# A Minibinder at the Strand Edge of an ACT Domain-Containing Protein

The covered surface of the target, an ACT domain-containing protein from unclassified Acidobacteriota, comprised an exposed strand edge, a neighbouring hydrophobic patch and a rim of loops bearing charged residues. A 63-residue minibinder paired its fourth strand with that edge and laid its second helix across the patch.

Target sequence: MPIVTQFSVALENRPGSLAQACSELAAKAVNIEAIMTPDARGTGMVRLVVNHTDTARKVFEAMGVKFTEEKVLAVRMSDRPGALGRATRKLAENSINIEYAYGSIEKGAPKALIVVAVSNLEKAAALLK

Starting binder sequence: MRELTLEELDAVDFSDFSLEMFDNIAGDLAGFELRAFDMGERVQAVFRDPETGTPFVFLVEKN

Folding the sequences together gives this model.
Amino acid sequence: MPIVTQFSVALENRPGSLAQACSELAAKAVNIEAIMTPDARGTGMVRLVVNHTDTARKVFEAMGVKFTEEKVLAVRMSDRPGALGRATRKLAENSINIEYAYGSIEKGAPKALIVVAVSNLEKAAALLK
Amino acid sequence: MRELTLEELDAVDFSDFSLEMFDNIAGDLAGFELRAFDMGERVQAVFRDPETGTPFVFLVEKN
């Protein structure tokens, strides 16, 4: 189970802020593989995983937005059902808490990346190889 | 962003792949409380574990 970099990006809570960030990433050929937007009560922190981490970092730096990076787990959901259920059950059986999870399901992409934030990343990664 | 009823969610035009993936997720998260929100080109589906409050959040592109 791969460990990937998640960006947490502080975007202004106004119309178009997310769209602009997505356009800047796309202009540099960076694909967003998974994204979690804040809910109506959220602080405006957007969580995302991309295919080109170093390029994305430079984009955010050039935009002048505040961001942090952290490592999270990624589960790739292909045409096999049950991948999320197996991963979550295995984590629960080993006393690893899931703090949140997110993913994006796009009609043009045959696979989805599901990001899972956990209480013990190294243990979780070893269990879900 | 506007919360959808379950009937409105059932009426959303998802591709066959997206619907199958969504159904697989819903099955994997059986027992979670589902709320869905219309975001225009996408639906935000929030599955919340009633025991822990842990959110599993998915953005599903409409067809």

All structures and binding outcomes here came from computational prediction, and none was measured in an experiment. Each round compared a variant with the reference, the best design up to that point. Substitutions always refer to the binder.

## The helix flank and the paired strands

Round 1 made the substitution F22I in the second helix, where the phenylalanine only grazed target I105. Predicted affinity was essentially unchanged, and the starting design remained the reference. The isoleucine made no lasting contact with the target, suggesting that the ring had contributed little.

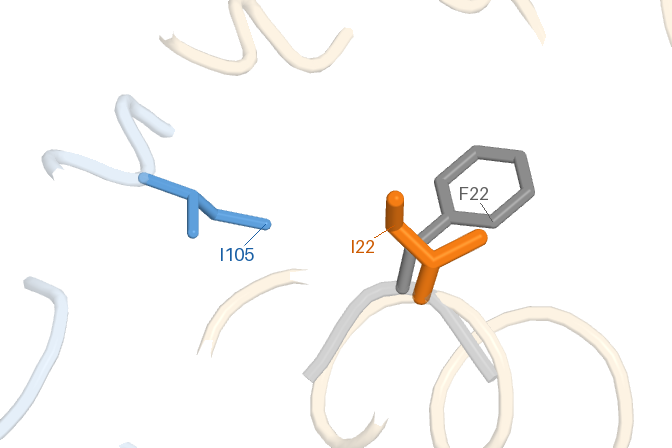
F22I beside target I105, with the old side chain in gray, the new one in orange and the target in blue. Only one of the repeated predictions is pictured each time, with dashes for its possible hydrogen bonds; the description keeps to bonds found in a majority of the models.

Round 2 combined T54I/V57L on the fourth strand. Binder T54 had touched target I98 and hydrogen-bonded to its backbone, while binder V57 rested against target M36 and paired with the backbone of A101 and G103. The modelled interface deteriorated, and both substitutions were dropped. The leucine preserved the valine's contacts, but the isoleucine, lacking a hydroxyl, lost the hydrogen bond. That loss may have mattered, as may leucine's weaker preference for strands.

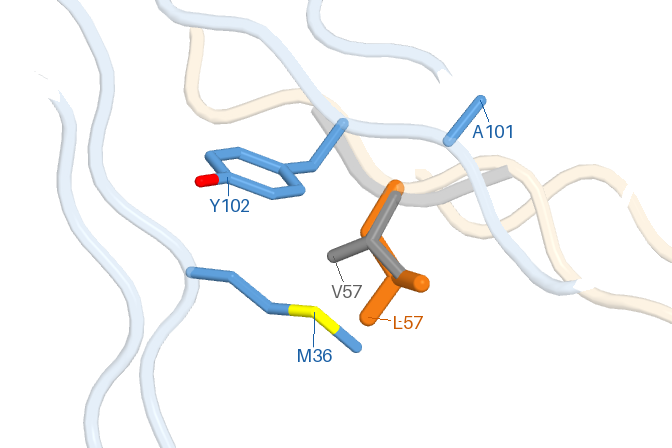
V57L with target M36, A101 and Y102.

Round 3 introduced R42K on the third strand, where the arginine formed a salt bridge with target E106. The variant was predicted to bind about as tightly as the reference, which stayed in place. Lysine maintained the bridge, so either positive side chain appeared to serve.

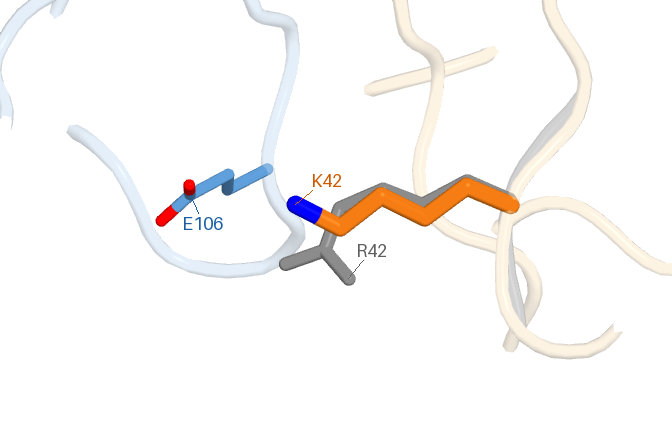
R42K next to target E106.

In round 4, T54N/L59W replaced the threonine bonded to target I98 and a leucine whose backbone paired with target G103 and I105. Predicted affinity was far lower, and the pair was set aside. These hydrogen bonds all survived, but the asparagine leaned on target E99 instead of I98, and binder F56 lost contact with target T88. Either the bulky tryptophan or the asparagine could have disturbed packing along the strand.

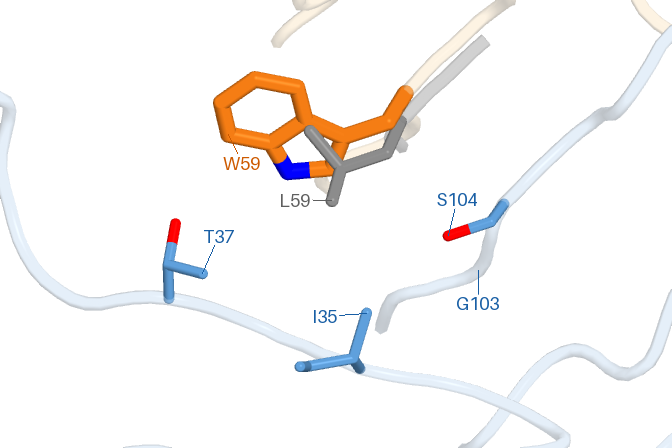
L59W among target I35, T37, G103 and S104.

## The helix and the charged loops

Round 5 tested S18D early in the second helix, where the serine lay at the fringe of target I105, E106 and K107. The substitution was predicted to weaken binding and was not kept. The aspartate met I105 and hydrogen-bonded to the K107 backbone, while binder E61 stopped packing against K107. Placing another carboxylate near target E106 and binder E61 plausibly cost more than the new contacts returned.

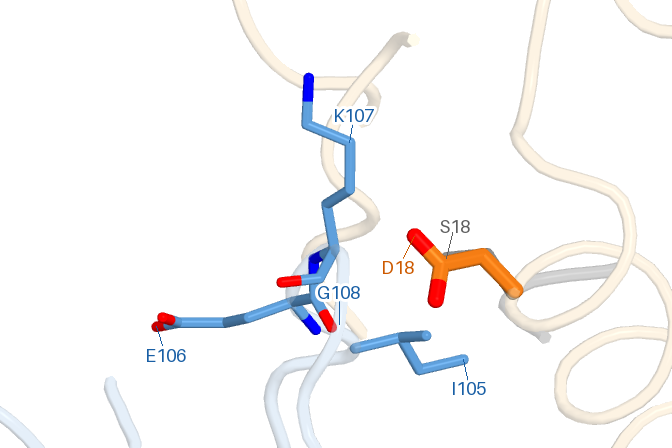
S18D beside target I105, E106, K107 and G108.

Round 6 reversed a charge with E20R, at a helix position that had no persistent target contact. This variant was predicted to bind more tightly and became the reference. The arginine lay against target D79 and formed a salt bridge with it. Binder N24 also gained hydrogen bonds to the backbone of target D79 and R80, and binder D28 to that of target L84. Complementing the acidic loop probably helped seat the helix.

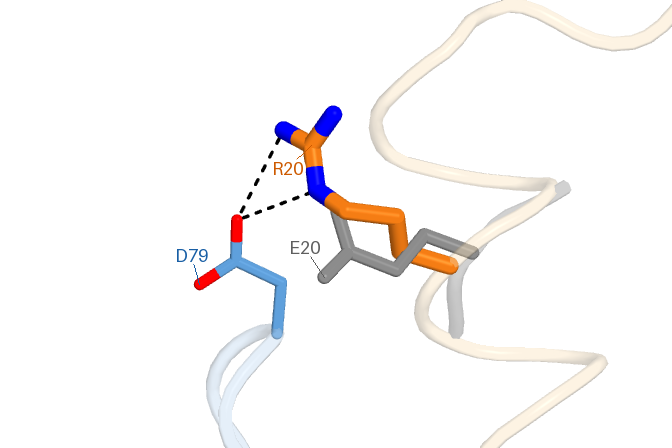
E20R and target D79.

Round 7, R20T/P55F, exchanged that arginine along with a fourth-strand proline that sat against target Y100. The pair was predicted to diminish binding, so the reference stood. The threonine still touched target D79 but could not form a salt bridge, and the phenylalanine kept the backbone bond to target A101 while losing Y100. Either loss could account for the result.

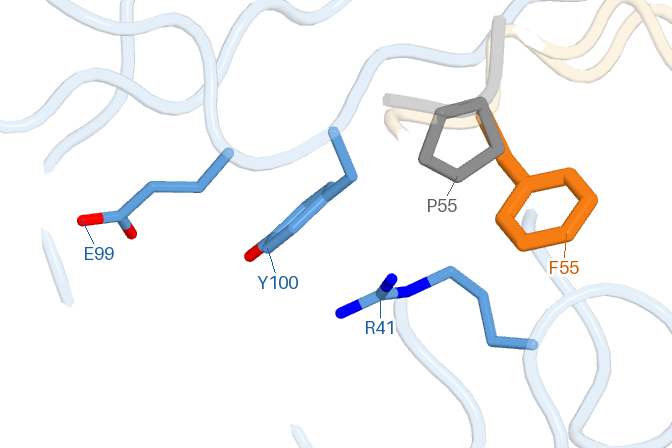
P55F with target R41, E99 and Y100.

Round 8 brought F17S/L19R to the helix. In the reference, binder F17 contacted target D79, A109 and P110, whereas binder L19 had no regular partner. The modelled interface improved, and both substitutions were carried forward. The serine only skimmed target G108 and A109, and the arginine stayed clear of the target, but binder S15 now reached target K107 and binder M21 reached target K111. Removing the ring may have let its neighbours settle, although neither substitution was tested alone.

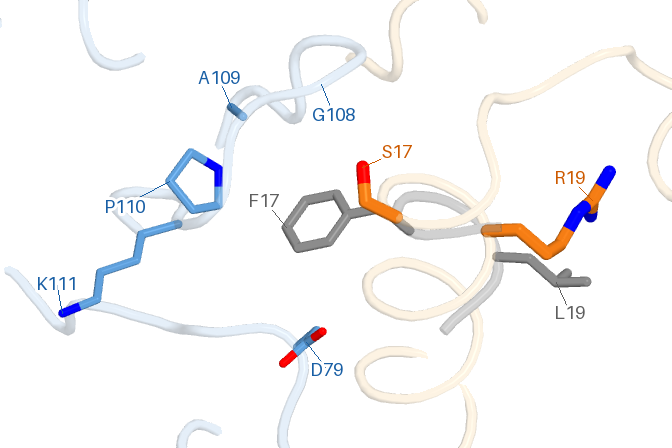
F17S/L19R with target D79, G108, A109, P110 and K111.

Round 9 joined S18E/P55V, altering the serine near target I105 to K107 and the proline against target Y100. Predicted affinity was lower, and neither change was retained. The glutamate packed along those residues and bonded to the K107 backbone, while the valine lost Y100. Both features echoed earlier rounds: an acid near target E106 and the missing contact between proline and tyrosine rings were each plausible liabilities.

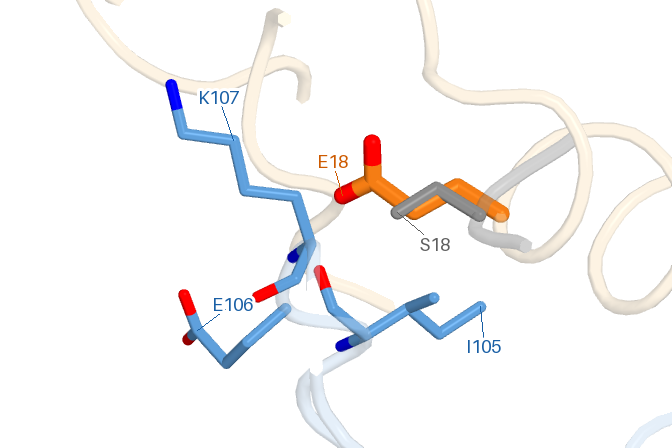
S18E alongside target I105, E106 and K107.

## Around the target helix

Round 10 made N24D, where the asparagine touched target P81 and hydrogen-bonded to the backbone of target D79. Predicted binding held level, leaving the reference as it was. The aspartate kept P81, bonded to the backbone of target G82 instead and met target M77, while binder M21 lost target M77 and S78. Gains and losses seemed to cancel.

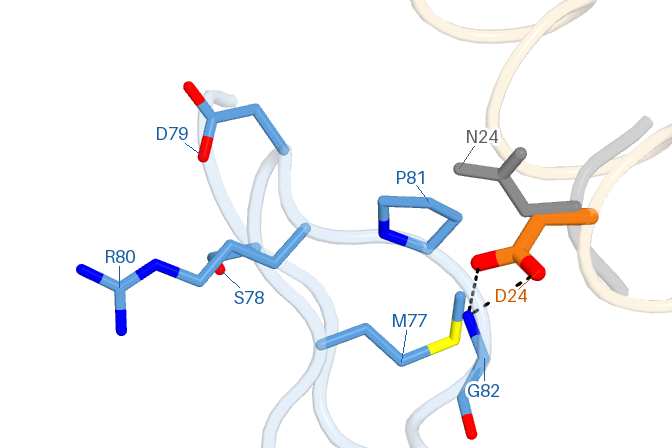
N24D beside the target segment from M77 to G82.

In round 11, S18L/D28F replaced the lightly engaged serine and an aspartate that hydrogen-bonded to the backbone of target G82, L84 and G85. The modelled interface deteriorated sharply, and the variant was discarded. The leucine lay along target I105 to K107 and the phenylalanine against target L84, G85 and T88, but the aspartate's hydrogen bonds vanished and binder L29 lost target L84. A carboxylate suits the exposed backbone amides at the start of a helix, making its removal a likely cause, though the leucine may have contributed.

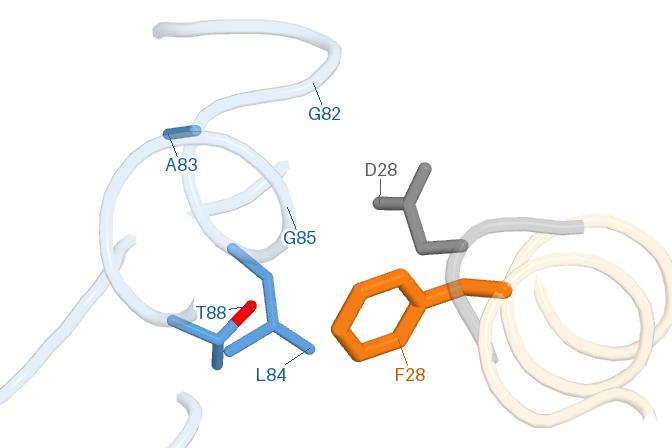
D28F with target G82, A83, L84, G85 and T88.

Round 12 tested F56S on the fourth strand, where the ring nestled among target L84, T88, I98 and A101. The variant was predicted to bind more weakly, and phenylalanine stayed. Serine made only glancing contact with A101, presumably leaving this largely hydrophobic pocket unfilled.

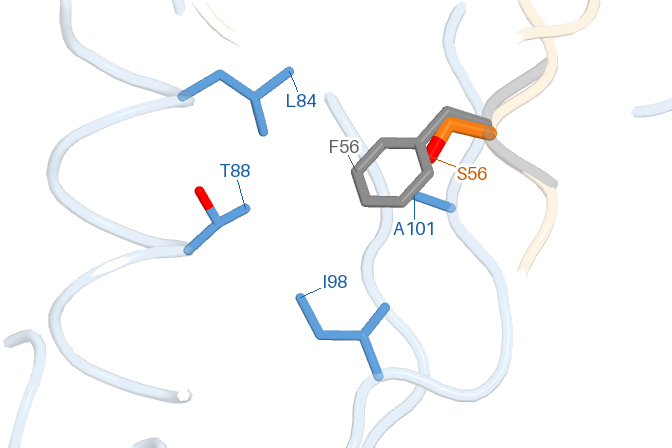
F56S among target L84, T88, I98 and A101.

## The strand edge and its bordering loops

Round 13 combined S18P/Q44K, changing the serine beside target I105 to K107 and a third-strand glutamine hydrogen-bonded to target T37. The pair was predicted to strengthen binding and entered the reference. The proline rested against I105 and K107, whereas the lysine gave up the T37 bond and scarcely reached the target. Elsewhere, binder I25 gained contact with target L84. Proline may have steadied the first turn of the helix while adding uncharged packing, but its effect could not be separated from that of a positive charge near target D39.

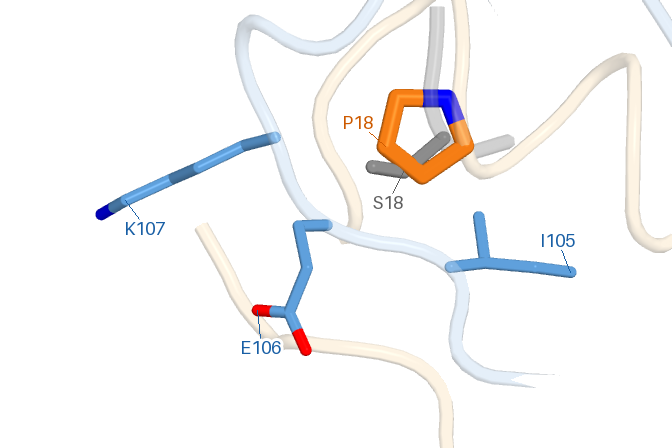
S18P beside target I105, E106 and K107.

Round 14, K44G/E61R, replaced that lysine and a glutamate that paired with the backbone of target I105, touched E106 and K107, and hydrogen-bonded to the K107 backbone. Predicted affinity was lower, so the reference was kept. The arginine turned a like-charge encounter with E106 into a salt bridge but lost the K107 contacts, and the glycine had no stable partner. Losing K107, or loosening the third strand with glycine, may have outweighed the bridge.

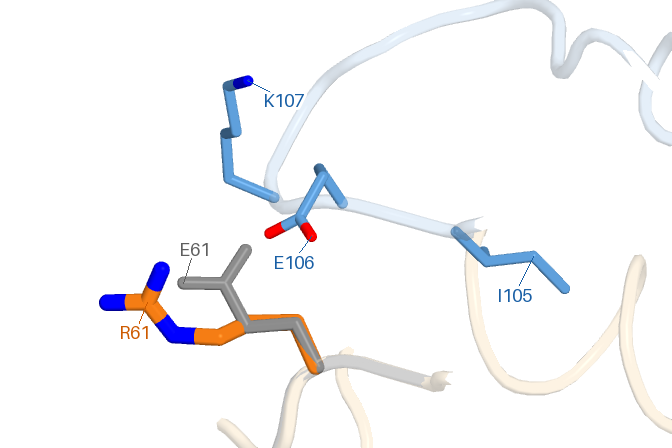
E61R with target I105, E106 and K107.

Round 15 introduced S17L, where the serine only brushed target D79 and A109. The modelled interface neither improved nor deteriorated appreciably, and serine was retained. The leucine contacted target D79 and P110, while binder I25 lost target L84. As with the original phenylalanine, extra contact from this position brought no evident benefit.

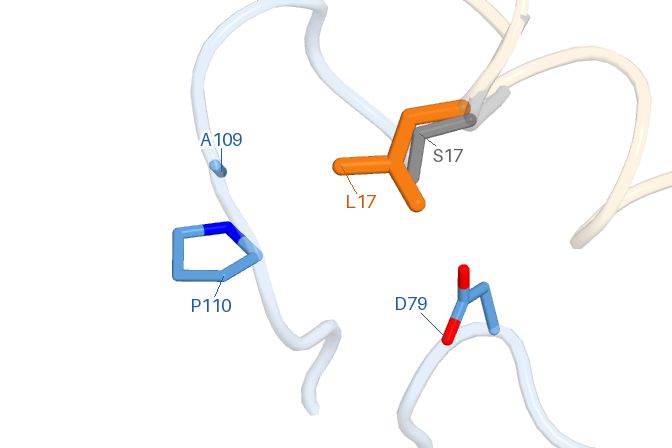
S17L near target D79, A109 and P110.

In round 16, R20Y/T54Y replaced the arginine bridged to target D79 and the threonine that bonded to target I98 and touched E99. The variant was predicted to bind far more weakly and was not adopted. Binder Y20 hydrogen-bonded to the D79 backbone, but the salt bridge disappeared and binder M21 and N24 lost contacts with that loop. Binder Y54 kept the packing without the hydrogen bond. The rings seemed poor replacements for these polar interactions, though their separate costs remained unknown.

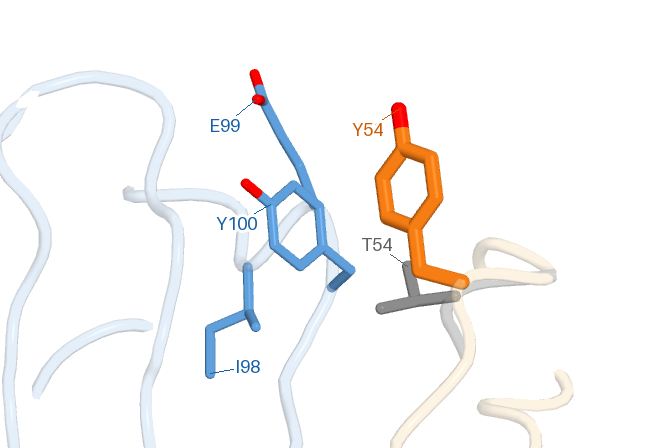
T54Y with target I98, E99 and Y100.

Round 17 made V57N/V60F, at strand valines lying against target M36 and I105, respectively. The pair was predicted to weaken binding and was left out. Both new residues kept the old contacts, and binder S17 and F58 even gained others, so the contacts did not explain the outcome. The loss of strand-favouring valines was one possibility.

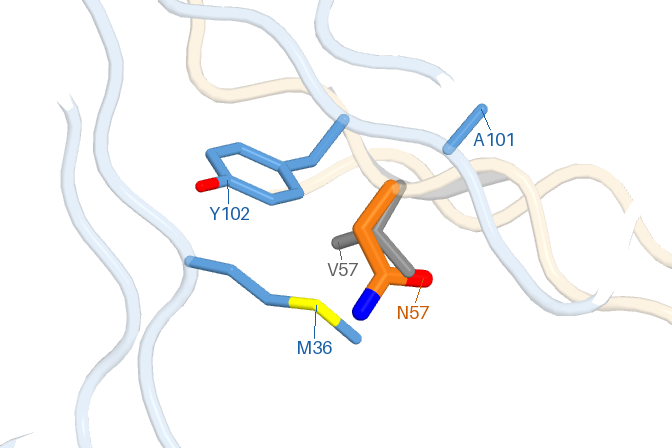
V57N with target M36, A101 and Y102.

## The whole interface

The best design was that of round 13, carrying F17S/S18P/L19R/E20R/Q44K. Its predicted affinity was far higher than that of the starting design, and its interface was modelled with confidence.

Final binder sequence: MRELTLEELDAVDFSDSPRRMFDNIAGDLAGFELRAFDMGERVKAVFRDPETGTPFVFLVEKN

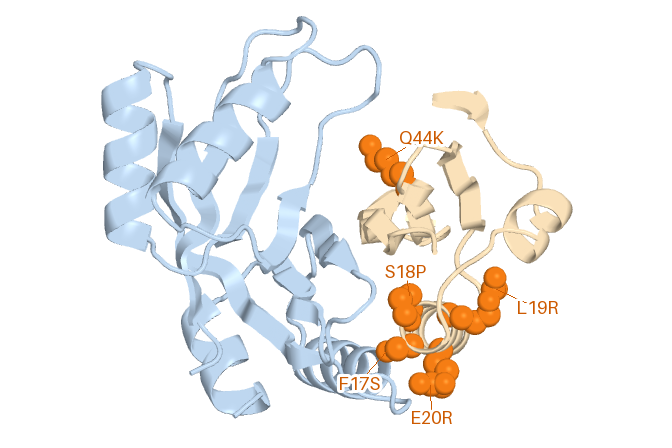
The final complex, with the target in pale blue, the binder in pale orange and side chains that differ from the start as orange spheres.

The predictions favoured a binder whose strand, from P55 to E61, paired with the backbone of target A101, G103 and I105, with a large hydrophobic residue at 56 filling the pocket by target L84 and I98. On the helix, they favoured arginine at 20, opposite target D79. Binder M21, I25 and L29 covered the hydrophobic patch but were never varied.

Paired substitutions gave less direct support for aspartate at binder position 28 to cap the target helix, threonine at 54, proline at 55 against target Y100, valines at 57 and 60, and glutamate at 61. The same caution applied to serine at 17 and proline at 18, which arrived with R19 and K44. Binder positions 22, 24 and 42 tolerated the replacements tried.

The predictions disfavoured an acid at binder position 18, serine at 56, and variants that put aromatic rings in place of the polar residues at 20, 28 or 54. Preserving existing hydrogen bonds and strand packing generally appeared to count for more than adding contact with a larger side chain.